# A nanobody against an HPt domain-containing protein

The starting design is a 126-residue nanobody that meets its target, an HPt domain-containing protein from the TACK group, with all three CDR loops and part of its framework. In this document, structures and binding effects alike are computed, never measured.

Target sequence: MSLVSKKETEEFLETLFRNRLTEAERILQQLTEKYPEDSRYLHALRGIYLSYVGEDKDSLLHTIYTNEIHRKNIRKIAEHFKTLEGLLGLNDRFFQAWQTVLSLVDKLPEPQKIKPQQTSYT

Starting nanobody: QVQLVESGGGLVQAGGSLRLSCAASGNIDSIYIVGWYRQTPGSQRELVATILRDANTDAGNTNYVDSVKGRFTISGDNAKNTVYLQMSSLKPEDTAVYYCNLGLLDLEHARFERYWGQGTQVTVSS

Predicted structure:
Amino acid sequence: MSLVSKKETEEFLETLFRNRLTEAERILQQLTEKYPEDSRYLHALRGIYLSYVGEDKDSLLHTIYTNEIHRKNIRKIAEHFKTLEGLLGLNDRFFQAWQTVLSLVDKLPEPQKIKPQQTSYT
Amino acid sequence: QVQLVESGGGLVQAGGSLRLSCAASGNIDSIYIVGWYRQTPGSQRELVATILRDANTDAGNTNYVDSVKGRFTISGDNAKNTVYLQMSSLKPEDTAVYYCNLGLLDLEHARFERYWGQGTQVTVSS
């Protein structure tokens, strides 16, 4: 079974965060056509696209990039996705997608649509 | 279903201290974020401090806006389901209504369920 890669995920997110919305949506469509059996992974990425475009302040994406939470806590959140994957559905690609997205936070550009709060880490 | 009860506001002279409390009722068995926000009339509600917590640990990483760093401390007590904001060296510009916000992370939807308190007034006289 062919699966969406971390590099393809990073390319999508980088395009989205640079506010190239039409191109980001085309990448999602191309991935959907390329990986027809990885629908749960693509469901997570499409959810990210929609929450970014819609400026969903309650989304996990928005909370991370407004710096409402300390970036050190991202690893703890990723561990909870991994734990839930093991409890609810082995190989559930939705939870694996979020583990991948959270692993990329330090590499991605700052998203143009999301304005960070000015905070001090402790 | 979570309900928040805020307390600890009041009138205090500049240089003084207050401790705000945000007590949560209901079950909290996941990752959650607690934030203190403040608002003056005619302005947007602004972030003051946050702490991300796990139901299984009392330790959590904190964030503060620059204007309160070194003067305010956010902390939690899981046994009491309570988060505190210790405010020291208070200034007249700290005068505001302070609100507590609790966000429960829903991993299946990658979203926070948000709950707000009704606010508590802090007034710092010169």

Numbering runs sequentially along each chain, without an antibody scheme.

In CDR3, the binder's Leu105 and Leu107 lie against a target helix carrying Ile77, His80, Phe81 and Leu84. The backbones of binder Ala110 and Phe112 hydrogen-bond to those of target Leu60 and Asp58, while binder Arg111 and Arg114 pair with the target's acidic Asp56, Asp58 and Glu68. CDR1 and CDR2 reach the same helix and the target's Glu68 loop, and the framework meets its tail.

Each round alters the working design, the best so far, and is compared with it.

## CDR3 and its neighbours on the helical face

What would you expect from changing the binder's leucine 105 to arginine and alanine 110 to glycine? Expect much weaker predicted binding. Leu105 rested against target Ile77 and Ala110 against target Trp98, but the variant finds no reliable placement. A charge beside a greasy surface or a floppier backbone could be responsible, and this round cannot separate them.

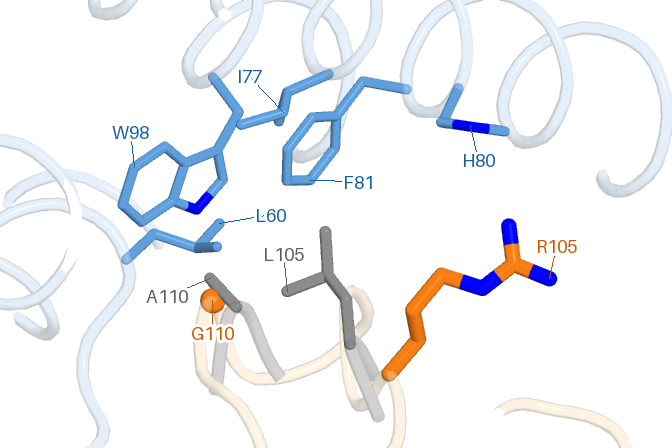
Leucine 105 to arginine and alanine 110 to glycine near target Leu60, Ile77, Phe81 and Trp98, with old side chains gray, new ones orange and target residues blue. Throughout, dashed lines are the polar contacts of just the one model drawn; the discussion ignores those that don't recur across predictions.

What happens if we go with aspartate 54 to serine and alanine 110 to valine? Predicted binding is roughly unchanged. The serine gives up a hydrogen bond to target His80. The valine keeps the backbone bond and adds contact with target Leu60 and Phe94 alongside Trp98. The pose shifts, and gains may offset losses. We keep the starting design.

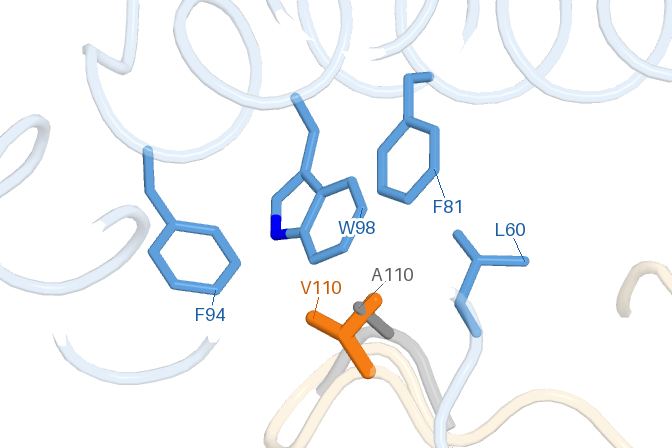
Alanine 110 to valine beside target Leu60, Phe81, Phe94 and Trp98.

What verdict would you give aspartate 54 to tyrosine, arginine 111 to phenylalanine and arginine 114 to glycine? Strongly unfavourable: modelled binding falls, and the placement becomes uncertain. The substitutions remove the side chains that bonded to target His80, Asp56, Asp58 and Glu68. Leaving those acids without positive partners is a plausible cause, though no single change is isolated.

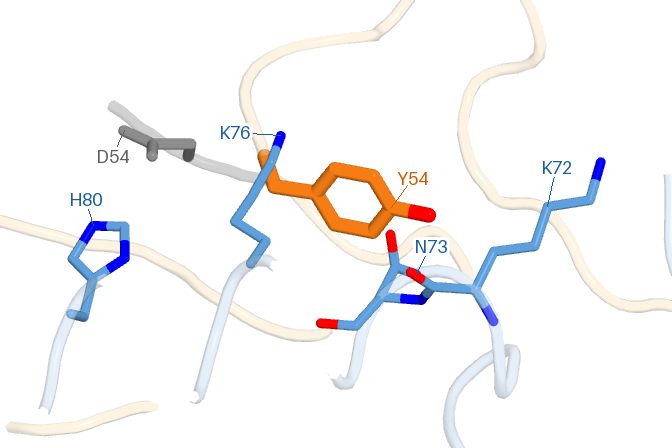
Aspartate 54 to tyrosine, laid onto the earlier design's pose, near target Lys72, Asn73, Lys76 and His80.

How would you rate leucine 107 to phenylalanine, alanine 110 to serine and phenylalanine 112 to methionine for predicted affinity? Null, most likely. Phe107 extends its contacts to target Ile77, Ser110 hydrogen-bonds to target Trp98, and Met112 trades target Leu60 for Ile69. The pose shifts, but the backbone bonds at 110 and 112 survive, which may explain the tolerance. None of these is kept.

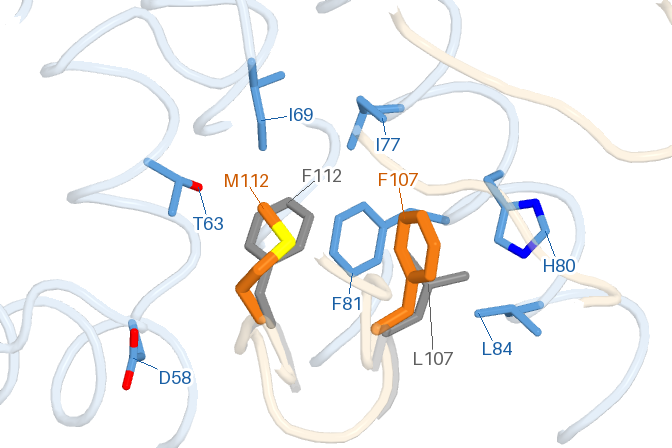
Leucine 107 to phenylalanine and phenylalanine 112 to methionine near target Thr63, Ile69, Ile77, His80, Phe81 and Leu84.

Can you explain what isoleucine 31 to leucine and leucine 107 to proline do? Together they enhance predicted binding. In CDR1, Leu31 reaches target Ile77 as well as His80. Pro107 lets go of His80 but stays against target Phe81 and Leu84, and binder Asp54 gains a salt bridge to target Lys76. Better nonpolar fit or a stiffer loop might contribute. Both substitutions enter the working design.

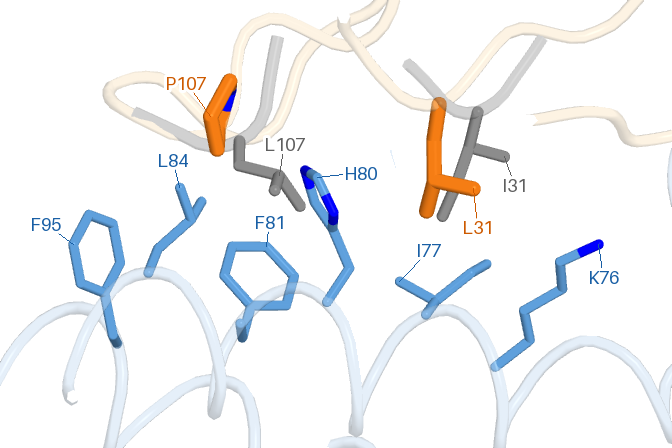
Isoleucine 31 to leucine and leucine 107 to proline near target Ile77, His80, Phe81 and Leu84.

What would you expect from leucine 105 to arginine alone? Expect far weaker binding in the model, again without a dependable pose. Leu105 only grazes target His80 in the working design, so lost contact explains little. More probably, a long, charged side chain is unwelcome beside this largely nonpolar patch, which could also account for the first round.

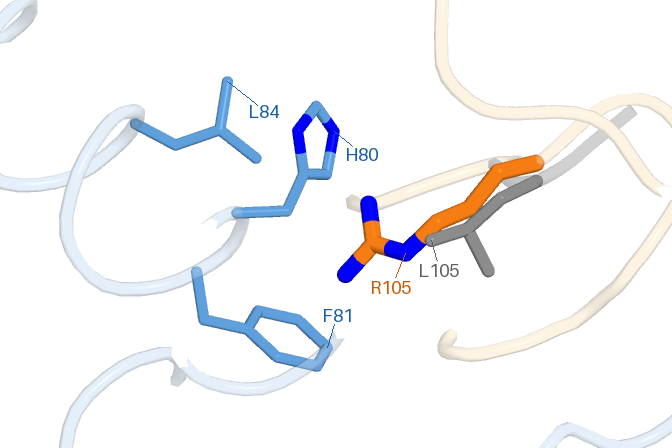
Leucine 105 to arginine near target His80, Phe81 and Leu84.

## In and around CDR2 and CDR3

What happens with threonine 57 to isoleucine and arginine 111 to histidine? Very little; predicted binding is about the same. Binder position 57 just brushes target Lys76 either way. His111 replaces the salt bridges with a hydrogen bond to target Asp56 and contact with target Asp58 and Ser59, suggesting that a polar partner can suffice here. Neither change is carried forward.

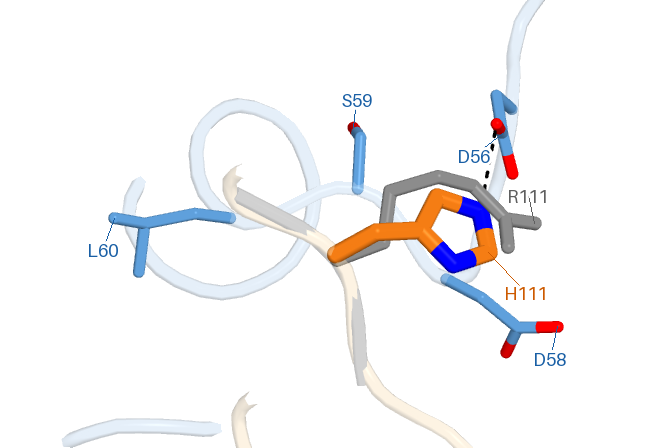
Arginine 111 to histidine beside target Asp56, Asp58, Ser59 and Leu60.

What verdict would you give proline 107 to isoleucine? Favourable; predicted binding goes up. The isoleucine keeps target Phe81 and Leu84 and also reaches Phe95, so a branched hydrocarbon seems to fill this patch more fully. The gain comes despite losing the salt bridge from binder Asp54 to target Lys76. Ile107 joins the working design.

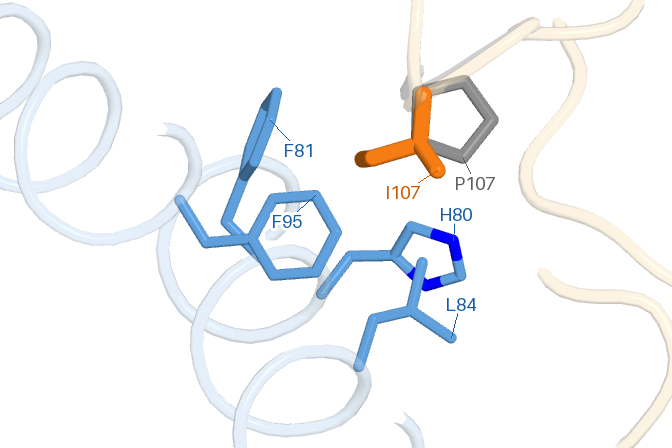
Proline 107 to isoleucine among target His80, Phe81, Leu84 and Phe95.

How would you rate aspartate 106 to asparagine? Strongly negative for predicted affinity. Neither side chain holds a steady contact with the target, yet binder Ile33 loses target Ile69, and binder Glu46 loses its hydrogen bond to target Ser120. An indirect effect on CDR3's shape is possible, but the local contacts offer no explanation.

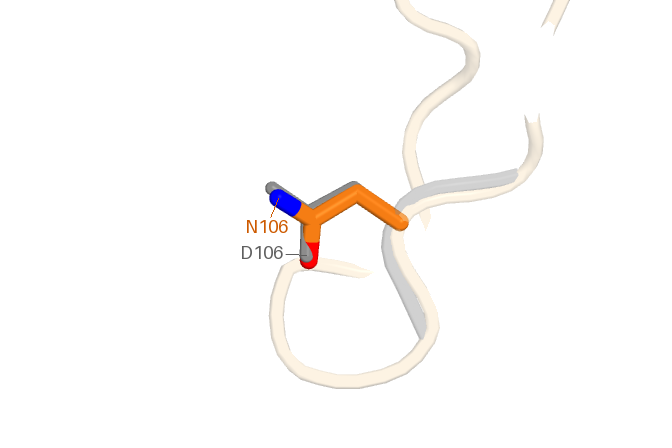
Aspartate 106 to asparagine, with no target residue close enough to draw.

Can you explain what the binder's aspartate 58 to asparagine does? It sharply impairs predicted binding. This CDR2 position has no lasting contact with the target before or after. Elsewhere, binder Leu31, Glu46 and Leu47 lose touch with target Lys76, Ser120 and Thr119, respectively, for no evident reason. The working design keeps both aspartates.

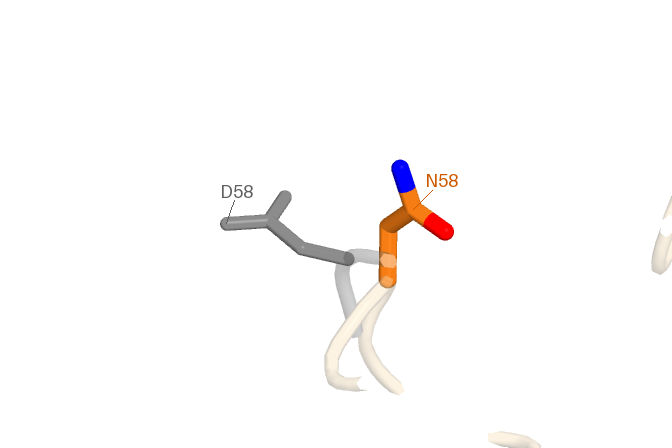
Binder aspartate 58 to asparagine, with no target residue close enough to draw.

## The CDR1 side of the interface

What would you expect from aspartate 29 to serine, isoleucine 33 to leucine and isoleucine 107 to proline? Expect weaker binding, by the prediction. Binder position 29 makes no steady contact in either form. Leu33 keeps target Ile69 but loses Glu68, and Pro107 gives up target Phe95. Either loss could contribute.

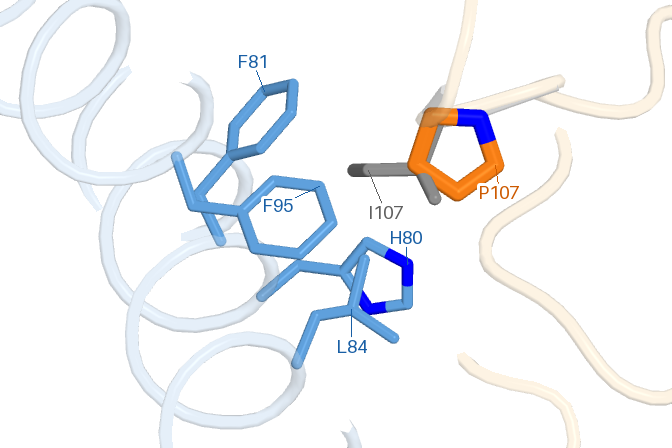
Isoleucine 107 to proline near target His80, Phe81, Leu84 and Phe95.

What happens if we combine aspartate 29 to serine, arginine 53 to serine and isoleucine 107 to proline? Predicted binding gets weaker. Binder position 53 only skims target Lys76 before and after, while Pro107 retains just Leu84 of its target patch. This round shares Ser29 and Pro107 with the previous one, so suspicion falls on them without singling out either. Both variants are set aside.

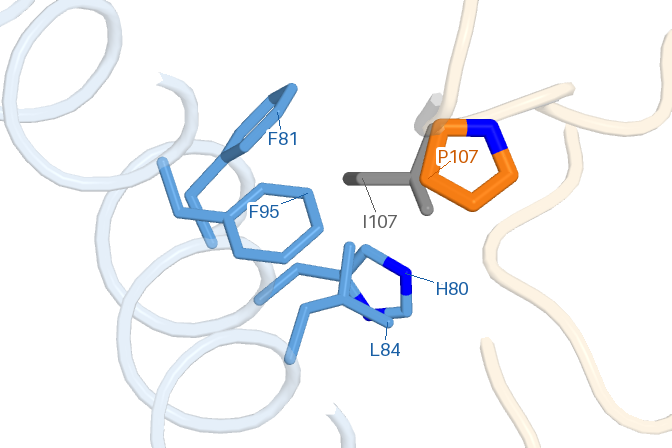
Isoleucine 107 to proline beside target His80, Phe81, Leu84 and Phe95.

What verdict would you give serine 30 to glycine, binder aspartate 58 to asparagine and isoleucine 107 to proline? Favourable; modelled binding rises, and all three enter the working design. The contacts do not explain it: Gly30 grazes target His80 as the serine did, Asn58 has no steady partner, and Pro107 loses target Phe95. Asn58 alone was damaging, and isoleucine earlier beat proline, so context evidently matters. Glycine may let CDR1 adopt a shape that suits the combination.

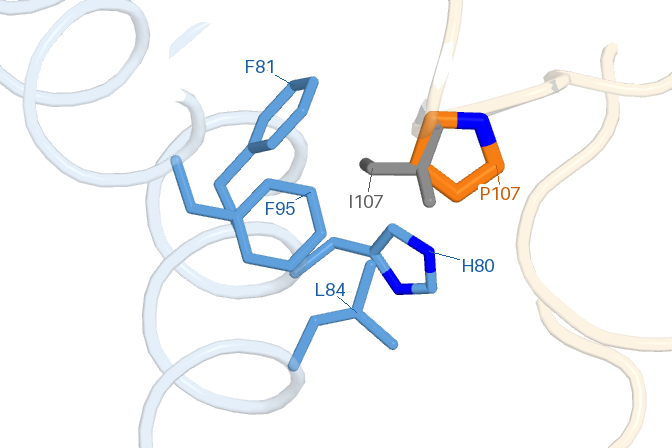
Isoleucine 107 to proline with target His80, Phe81, Leu84 and Phe95.

How would you rate isoleucine 33 to serine? Negative for predicted affinity, most likely. Ile33 nestles against target Glu68 and Ile69, whereas the small, polar serine holds neither. The position appears to need nonpolar bulk to reach that loop, and the isoleucine stays.

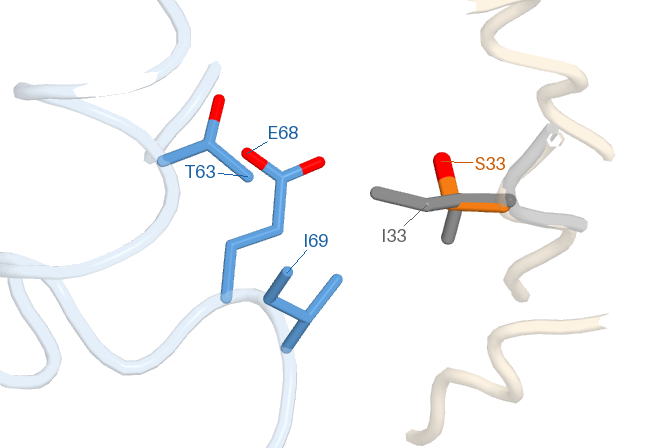
Isoleucine 33 to serine near target Thr63, Glu68 and Ile69.

## CDR3, the acidic loops and the tail

Can you explain what leucine 31 to isoleucine, proline 107 to phenylalanine and arginine 114 to lysine do? They greatly impair predicted binding. Ile31 adds contact with target Lys76, and Phe107 with target His80. Lys114, however, keeps its salt bridge to target Asp58 while losing Glu68 and the hydrogen bond to Tyr121. The framework also loosens from the target's tail. Phe107 was tolerated in an earlier combination, making the lysine a likelier suspect.

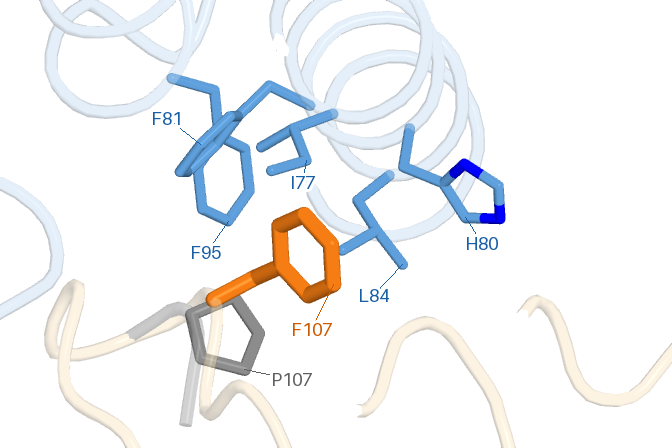
Proline 107 to phenylalanine near target Ile77, His80, Phe81, Leu84 and Phe95.

What would you expect from threonine 50 to proline, leucine 105 to phenylalanine and alanine 110 to valine? Expect roughly unchanged predicted binding. Phe105 settles against target Leu60, His80 and Phe81, and Val110 adds target Phe94. In CDR2, Pro50 loses the hydrogen bond to the backbone of target Glu68. Added nonpolar contact may balance lost polar bonds, and the working design stands.

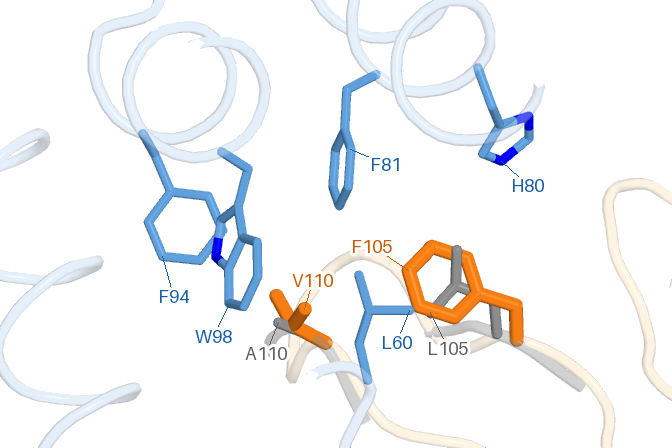
Leucine 105 to phenylalanine and alanine 110 to valine among target Leu60, His80, Phe81, Phe94 and Trp98.

What happens if we go with glycine 30 to serine and arginine 114 to lysine? Predicted binding gets much weaker. Ser30 still only brushes target His80. Lys114 keeps salt bridges to target Asp58 and Glu68, but the bond to Tyr121 disappears, as does binder Arg45's backbone pairing with that tyrosine. Arginine's broad, forked tip may link the acids and tail in a way lysine cannot, though losing Gly30 may also matter. Neither substitution is kept.

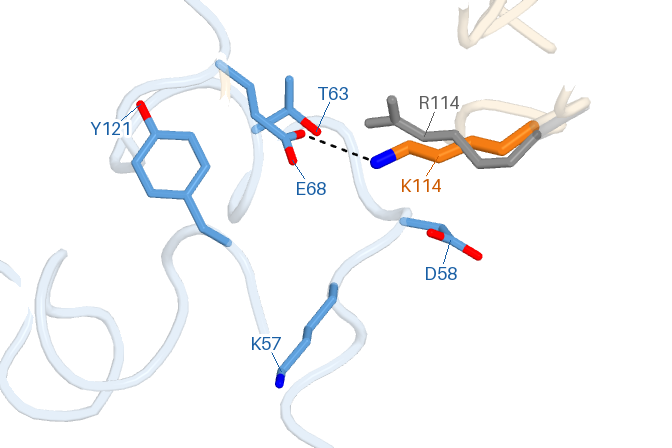
Arginine 114 to lysine near target Asp58, Thr63, Glu68 and Tyr121.

## What this target wants

The best design comes from round 13 and carries serine 30 to glycine, isoleucine 31 to leucine, aspartate 58 to asparagine and leucine 107 to proline. It is predicted to bind far better than the start, with a confidently modelled interface.

Final nanobody: QVQLVESGGGLVQAGGSLRLSCAASGNIDGLYIVGWYRQTPGSQRELVATILRDANTNAGNTNYVDSVKGRFTISGDNAKNTVYLQMSSLKPEDTAVYYCNLGLLDPEHARFERYWGQGTQVTVSS

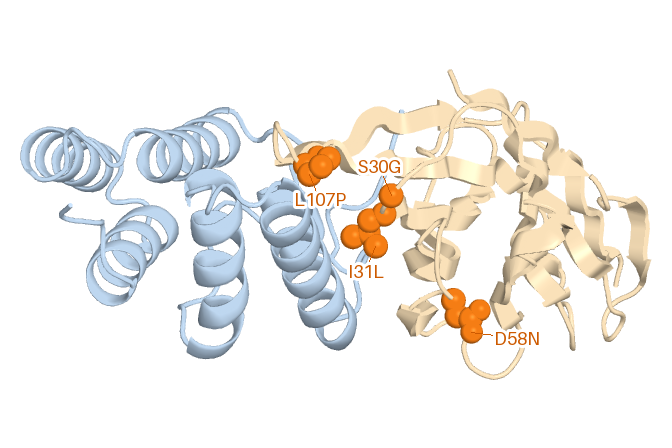
The final complex, with the target pale blue, the binder pale orange and side chains that differ from the start as orange spheres.

The predictions favor nonpolar binder side chains along the target's helix: Leu31 against Ile77 and His80, leucine or phenylalanine at 105, and isoleucine or proline at 107, depending on context, against Phe81 and Leu84. Binder Ile33 supplies the bulk needed at the target's Glu68 and Ile69.

They also favor keeping the backbone bonds from binder positions 110 and 112 to target Leu60 and Asp58, with some freedom in those side chains. The target's acids suit arginine or histidine at binder position 111, but arginine at 114, which joins the framework in holding target Tyr121.

The modelled results argue against arginine at binder position 105, serine at 33, asparagine at 106 and, less cleanly, lysine or glycine at 114. Binder Asn58 is favored only in the company of Gly30 and Pro107, so even residues without a steady target contact are best judged in combination.